# Reading a minibinder interface on a DUF1398 protein

A histidine on a helix marks one end of the binding site on our target, a DUF1398 domain-containing protein from Mesorhizobium sp. INR15. From there the site spreads over neighbouring helices, strands and loops. All structures and effects described here are model predictions, and none has been checked by experiment.

The target sequence is: MTVVAGALPPIMLSMAFTLEDIDRAHKGVSQATVGDYLKALHGLGVAFYRTHISDGHSDYVDSEGNSLSSAPIHELYEVADHASVEAARLALDAHARGKTDYYAFSRQLADAGVAA

The starting minibinder, 75 residues long, is: QKNNLNLSFHVFLDEKGKFRIEKPESEKAAILFADMFSEYADYFLGLIENLSDEELDKVAKKIIELMYPYILIPR

Predicted complex (target, then binder):
């Protein structure tokens, strides 16, 4: 009786890192330590990440293009169909001057048509 | 048809552990950042030439610090 080995499933769900690893690296990040945070992400195998303005979730992408997505952090904001660079500039300036928190800033970016 | 704006840019470490930043993916974002951060306008517009690896690392670190308040890090 010959045992025929079936096709092995691809290793499609094995990421080098988890959201728990990323949360651990993120702990205590500040302006002074953001560089250390980015080095920690790189050390975990993260090539880049992108935050989506519509609901605040982030995708963490490895060098092979596999991605791991965080949960949304706020309700869905409608991203305006027509981008306005001027409105985006105003949102960025207001946030830099301390006039907005994270959620107000994200809403203003969505209203300006910023998707990411 | 949607005409959304993308303000993303890539920060990475090269094989020597030095920071690098690719210019923004969007031309509109590059122009916006160049206008907002005029000291680094040439970098955001992709006009940087003949910088050493050490000089590129120093510029990337400064840009990362400048951009931190605009990075959407939840919590």
């Amino acid at each position: 009786m010959t045992v025929v080995a079936g096709a092995l499933p691809p290793i499609m769900l094995s990421m080098a890192f988890t959201l728990e690893d990323i949360d651990r690296a993120h702990k205590g990040v500040s302006q002074a330590t953001v560089g250390d945070y980015l080095k920690a992400l790189h050390g975990l195998g993260v090539a880049f990440y992108r935050t989506h303005i519509s609901d605040g979730h982030s995708d963490y992408v490895d060098s092979e293009g596999n991605s791991l997505s965080s949960a949304p952090i706020h309700e869905l904001y409608e991203v305006a169909d027509h981008a306005s660079v001027e409105a985006a500039r105003l949102a960025l300036d207001a946030h830099a001057r301390g006039k907005t928190d994270y959620y107000a800033f994200s809403r203003q970016l969505a209203d300006a048509g910023v998707a990411a | 048809q949607k005409n959304n704006l993308n303000l993303s840019f890539h920060v990475f470490l090269d094989e020597k552990g030095k920071f690098r930043i690719e210019k923004p993916e969007s031309e509109k974002a590059a122009i916006l950042f160049a206008d907002m951060f005029s000291e680094y306008a040439d970098y955001f517009l992709g006009l940087i030439e003949n910088l050493s690896d050490e000089e590129l690392d120093k510029v990337a670190k400064k840009i990362i610090e400048l951009m931190y308040p605009y990075i959407l890090i939840p919590r």

The binder's N-terminal loop pairs its backbone with target loops, its strands and helices cover nonpolar patches, and its C-terminal tail lies beside that histidine, H26. Each candidate makes one or two replacements in the template, the best design so far. Replacements always refer to the binder.

## Candidate 1: L5D

Binder L5, in the N-terminal loop, packs against target V85 and V114 and forms backbone hydrogen bonds with G113 and A115. With aspartate here, computed binding goes down. The model cannot place this binder with confidence, so there are no new contacts to interpret. Aspartate holds its charge close to the main chain and may suit this backbone pairing poorly.

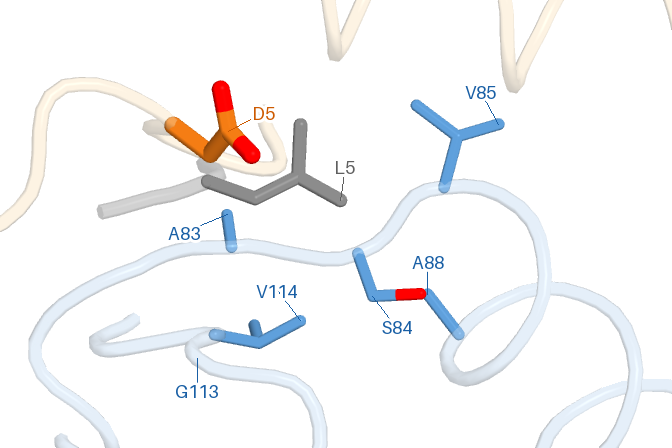
L5D is shown near target V85, G113 and V114, with the old side chain gray, the new one orange and target residues blue. In every panel, a dashed line is a polar contact in that particular model; a bond that most other predictions lack is treated as absent in the text.

## Candidate 2: G17Q

G17, in the binder's second strand, only grazes target K39. Glutamine leaves predicted affinity about the same, and the template is unchanged. The new side chain brushes target K39 and H42, probably too lightly to matter.

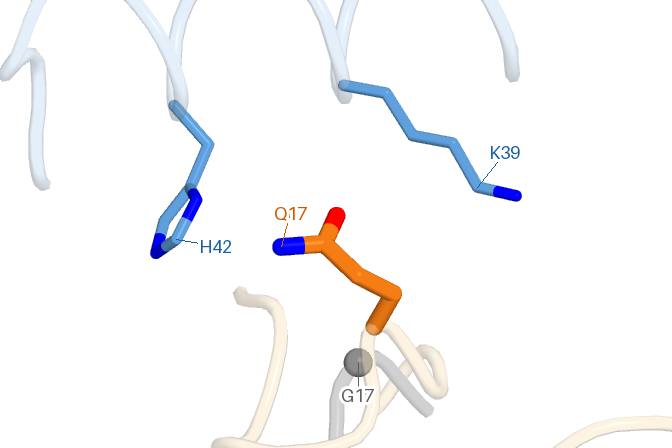
G17Q is shown with target K39 and H42.

## Candidate 3: I73D

In the binder's tail, I73 rests against target H26. Predicted affinity rises when it becomes aspartate, and this candidate is the new template.

D73 hydrogen-bonds to H26 through both backbone and side chain, and packs against target Y102. Nearby, binder Y70 gains a hydrogen bond to the backbone of target L92 and contacts with H95 and F105. A compact residue may let the tail settle more closely against the histidine.

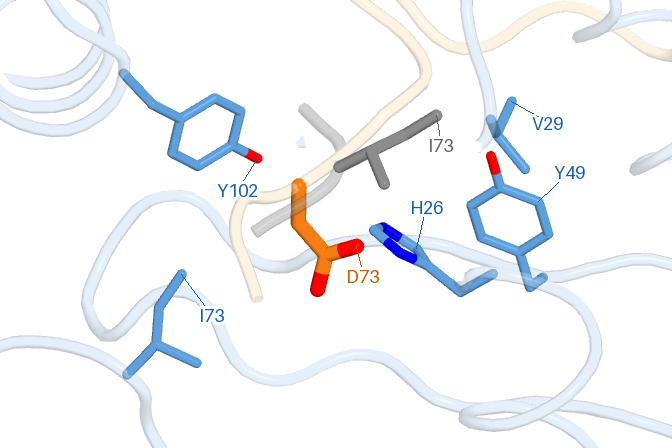
I73D is shown among target H26, Y49 and Y102.

## Candidate 4: L13P and M36K

Binder L13, in the first strand, lies against target K39 and H42, while M36, in the first helix, covers target R89 and L92. Together, the two replacements make computed binding go down.

P13 keeps both contacts. K36 still touches L92 and forms a salt bridge with target D93, but leaves R89. Proline lacks the amide hydrogen used in strand pairing, and lysine puts charge near a nonpolar patch, so either could be responsible.

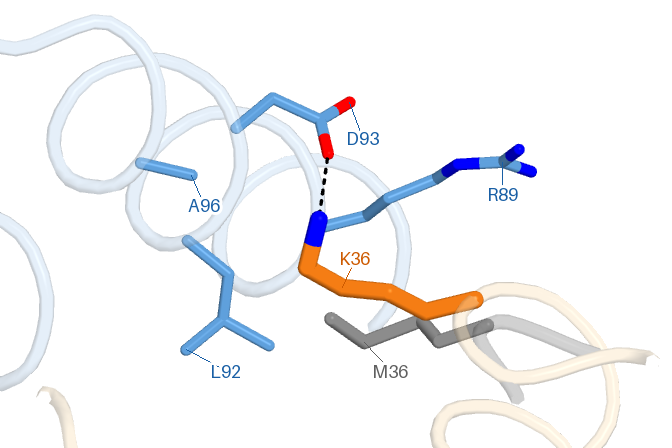
M36K is shown beside target R89, L92 and D93.

## Candidate 5: N6D and D35P

N6, in the binder's N-terminal loop, makes only slight contact with target A116. D35, in the first helix, forms a salt bridge with target R89. Predicted affinity falls for this pair of replacements.

D6 gains a salt bridge with target R50, while P35 loses the one with R89. Proline inside a helix also interrupts its hydrogen bonding, which makes it the likelier culprit, though the pair cannot establish that.

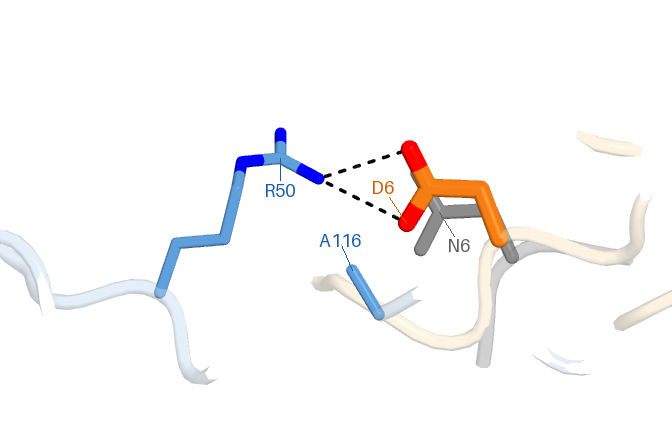
N6D is shown with target R50 and A116.

## Candidate 6: F19Y and L72K

Binder F19, in the second strand, sits on target G35, L38 and K39. In the template's tail, L72 lies against target H26, V29 and Y37. With tyrosine and lysine in these places, computed binding goes down.

The pose shifts, leaving Y19 just grazing G35 and K72 just grazing H26. Both replacements add polar groups where nonpolar side chains were packed, and either may be costly to bury.

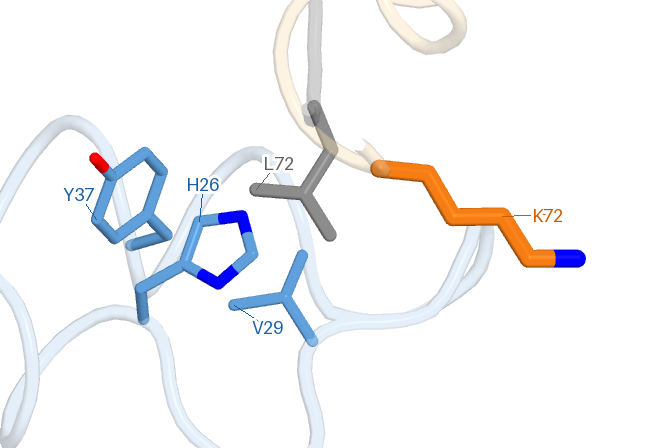
L72K is shown near target H26, V29 and Y37.

## Candidate 7: Y70F and D73F

Y70, in the binder's third helix, hydrogen-bonds to the backbone of target L92 and packs against L92, H95 and F105. D73 engages target H26 and Y102. Phenylalanine at both positions makes predicted affinity fall.

F70 has no hydroxyl to offer and lies instead against target I53, L109 and A116. F73 keeps the backbone bond to H26 but trades Y102 for the target's own I73. The lost hydroxyl, the added bulk or both may unsettle this end of the binder.

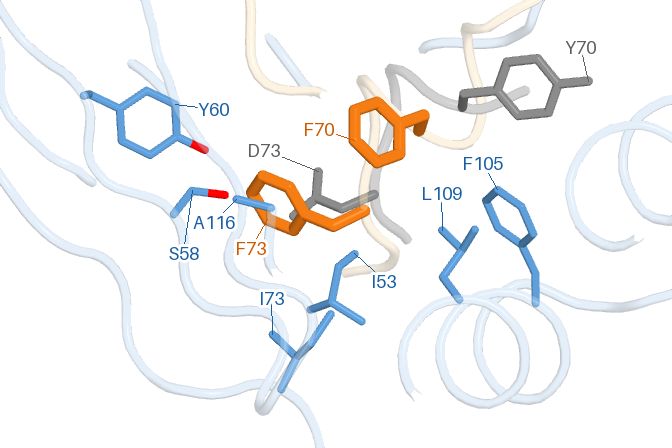
Y70F and D73F are shown among target I53, I73, F105, L109 and A116.

## Candidate 8: N6D and L72I

Binder N6 is still only brushing target A116, and L72 packs against target H26, V29 and Y37. Computed binding goes up, and both replacements enter the template.

D6 again forms a salt bridge with target R50. I72 keeps the leucine's partners and adds target V34, so its branched shape may fill this patch better. Neither replacement is tested alone, and we cannot divide the credit.

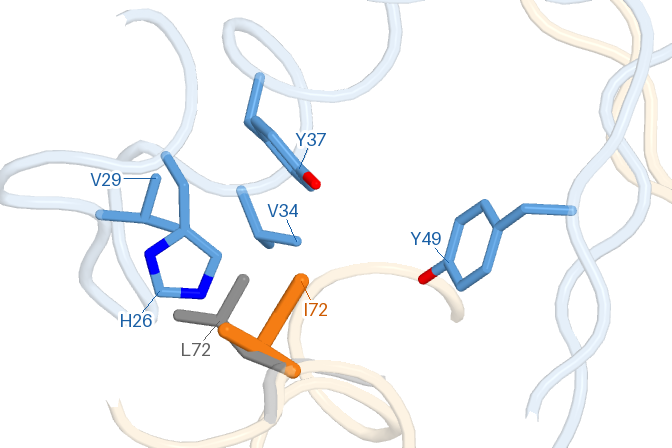
L72I is shown with target H26, V29, V34 and Y37.

## Candidate 9: N4Q

N4, in the binder's N-terminal loop, hydrogen-bonds to the backbone of target A80 and touches A115. With glutamine, predicted affinity rises, and Q4 is carried forward.

The new residue bonds to the backbones of both V79 and A80 and packs against V79 and D81. Glutamine offers the same amide on a side chain one carbon longer, and that reach probably suits this target loop.

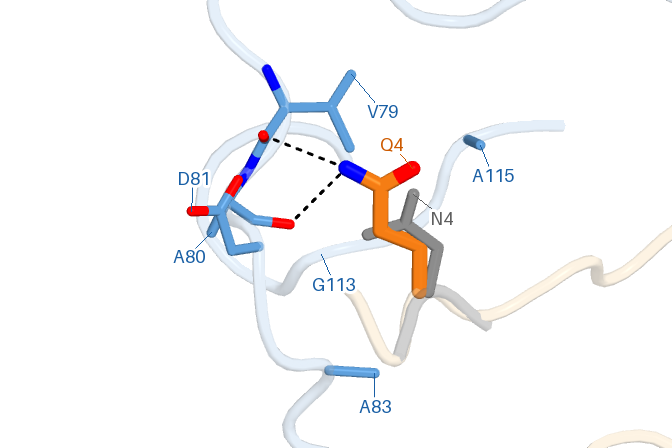
N4Q is shown beside target V79, A80, D81 and A115.

## Candidate 10: D6P and G17L

Binder D6 forms the salt bridge with target R50, and G17 lies at the fringe near target K39. Predicted affinity falls sharply after these replacements.

P6 loses the salt bridge and merely grazes target A116, while L17 hardly reaches H42. Binder E65 and Y68 also lose hydrogen bonds to the target. Since position 17 tolerated glutamine, suspicion leans toward proline in the backbone-pairing loop, but leucine may contribute.

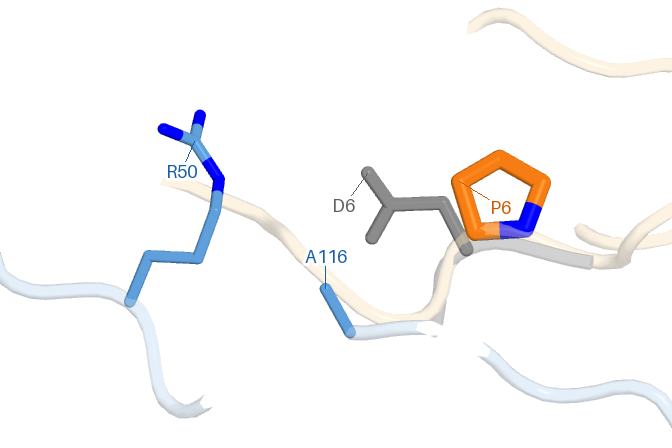
D6P is shown with target R50 and A116.

## Candidate 11: L5D

In the current template, L5 packs against target V114 and keeps its backbone bonds to G113 and A115. Aspartate makes computed binding go down steeply.

D5 touches target A83 and loses both backbone bonds, and binder N3 loses its own to target D81 and A83. This supports the idea that aspartate here disrupts the pairing of the whole N-terminal segment.

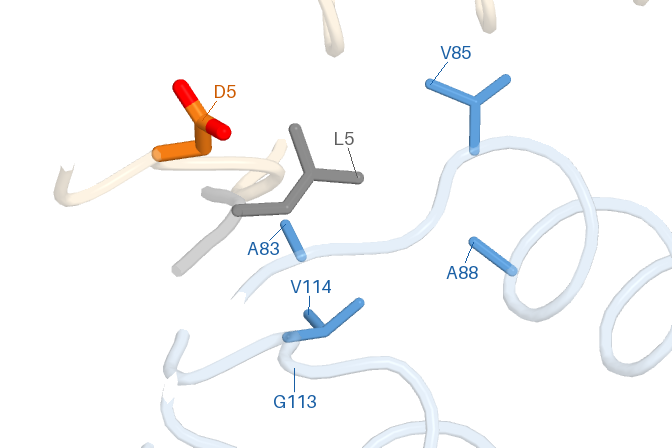
L5D is shown among target A83, V85, G113 and V114.

## Candidate 12: D73P

Binder D73 makes two hydrogen bonds with target H26 and packs against Y102. Predicted affinity holds roughly steady with proline, so the template keeps aspartate.

P73 retains the backbone bond to H26 and the Y102 contact, and adds target T51. The carboxylate therefore seems dispensable. What aspartate and proline share is a compact shape that fits between H26 and Y102.

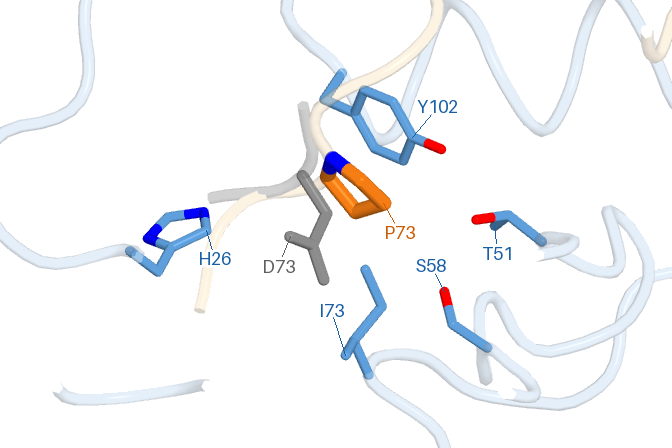
D73P is shown with target H26, T51 and Y102.

## Candidate 13: P74Y

Next along the binder's tail, P74 rests on target Y102 and Y103. Computed binding goes down when tyrosine takes its place.

Y74 keeps Y102 but exchanges Y103 for target I73. Binder D73 gains contacts with target Y37 and Y49, while I72 leaves H26 and P69 loses its backbone bond to H95. Proline's rigid ring may help hold the tail in position.

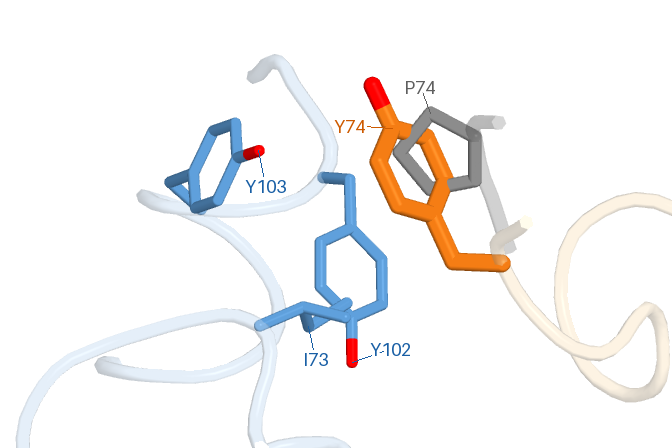
P74Y is shown beside target I73, Y102 and Y103.

## Candidate 14: Y70E

Binder Y70 lies among target L92, H95 and F105, hydrogen-bonded to the L92 backbone. With glutamate, predicted affinity falls a long way.

E70 loses all of these contacts and only skims target Y102. A carboxylate can neither reproduce the ring's packing nor donate a hydrogen bond, which probably explains the drop.

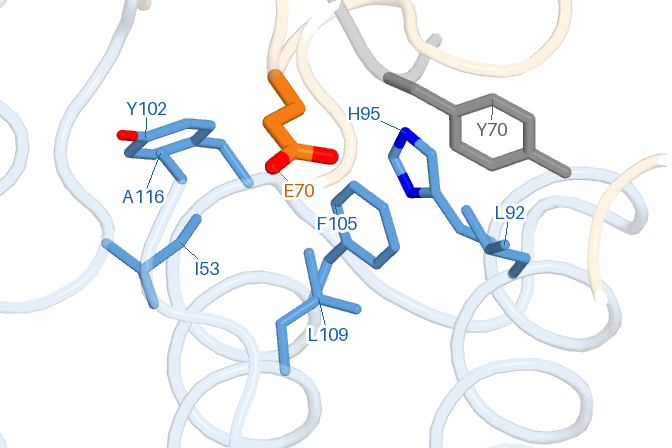
Y70E is shown among target L92, H95, Y102 and F105.

## Candidate 15: L5E

Binder L5 touches target V114 and pairs through its backbone with G113 and A115. Computed binding is essentially unchanged with glutamate, and leucine stays in the template.

E5 gives up the V114 packing but preserves both backbone bonds. Negative charge alone is thus unlikely to explain the aspartate results. Glutamate's extra carbon may keep the charge clear of the paired backbones.

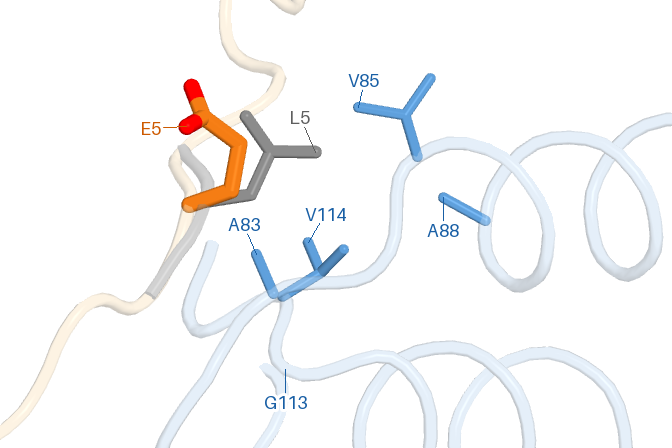
L5E is shown near target V85, G113 and V114.

## Candidate 16: S8M and I72F

Binder S8, in the N-terminal loop, lightly touches target R50 and A116, while I72 packs against target H26, V29, V34 and Y37. Predicted affinity falls with these two larger side chains.

M8 packs against target F48 and R50, but F72 keeps only V29, and binder E65 and Y68 lose hydrogen bonds to the target. The ring may be too bulky for this patch, although methionine's part is not separated out.

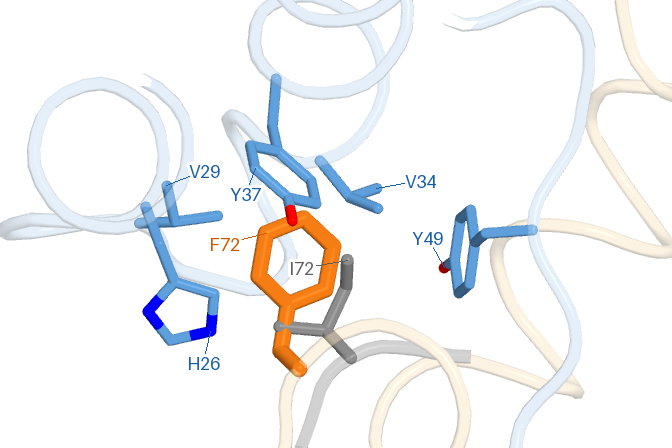
I72F is shown with target H26, V29, V34 and Y37.

## The resulting design

The best design overall is candidate 9, which carries N4Q, N6D, L72I and I73D. Its predicted affinity is far above that of the starting design, and its interface is modelled with confidence.

Its sequence is: QKNQLDLSFHVFLDEKGKFRIEKPESEKAAILFADMFSEYADYFLGLIENLSDEELDKVAKKIIELMYPYIIDPR

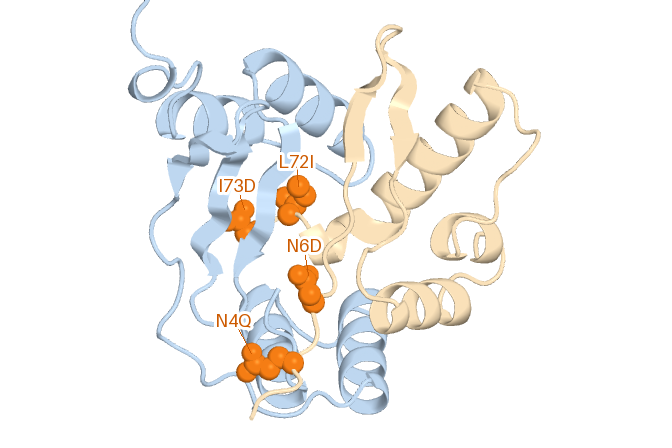
The final complex is shown with the target pale blue, the binder pale orange and side chains that differ from the start as orange spheres.

## What this target wants from a binder

At the binder's N-terminus, the predictions favor intact backbone pairing from positions 3, 5 and 7 to the target loops around D81 and A115. They prefer glutamine to asparagine at position 4 and accept leucine or glutamate at 5. Aspartate at 6 pairs with target R50, though its separate benefit is unknown.

At the other end, they favor tyrosine at binder position 70 against target L92, H95 and F105, and an aliphatic side chain at 72 against V29, V34 and Y37. Position 73 suits a compact residue whose backbone reaches target H26, followed by proline against Y102 and Y103. Between the two ends, binder L13, F19 and M36 supply nonpolar packing, although each was replaced only as part of a pair.

The clearest things to avoid, by these predictions, are aspartate at binder position 5, glutamate at 70 and tyrosine at 74. Paired replacements also argue, less firmly, against proline at 6, 13 or 35, lysine or phenylalanine at 72, and phenylalanine at 73.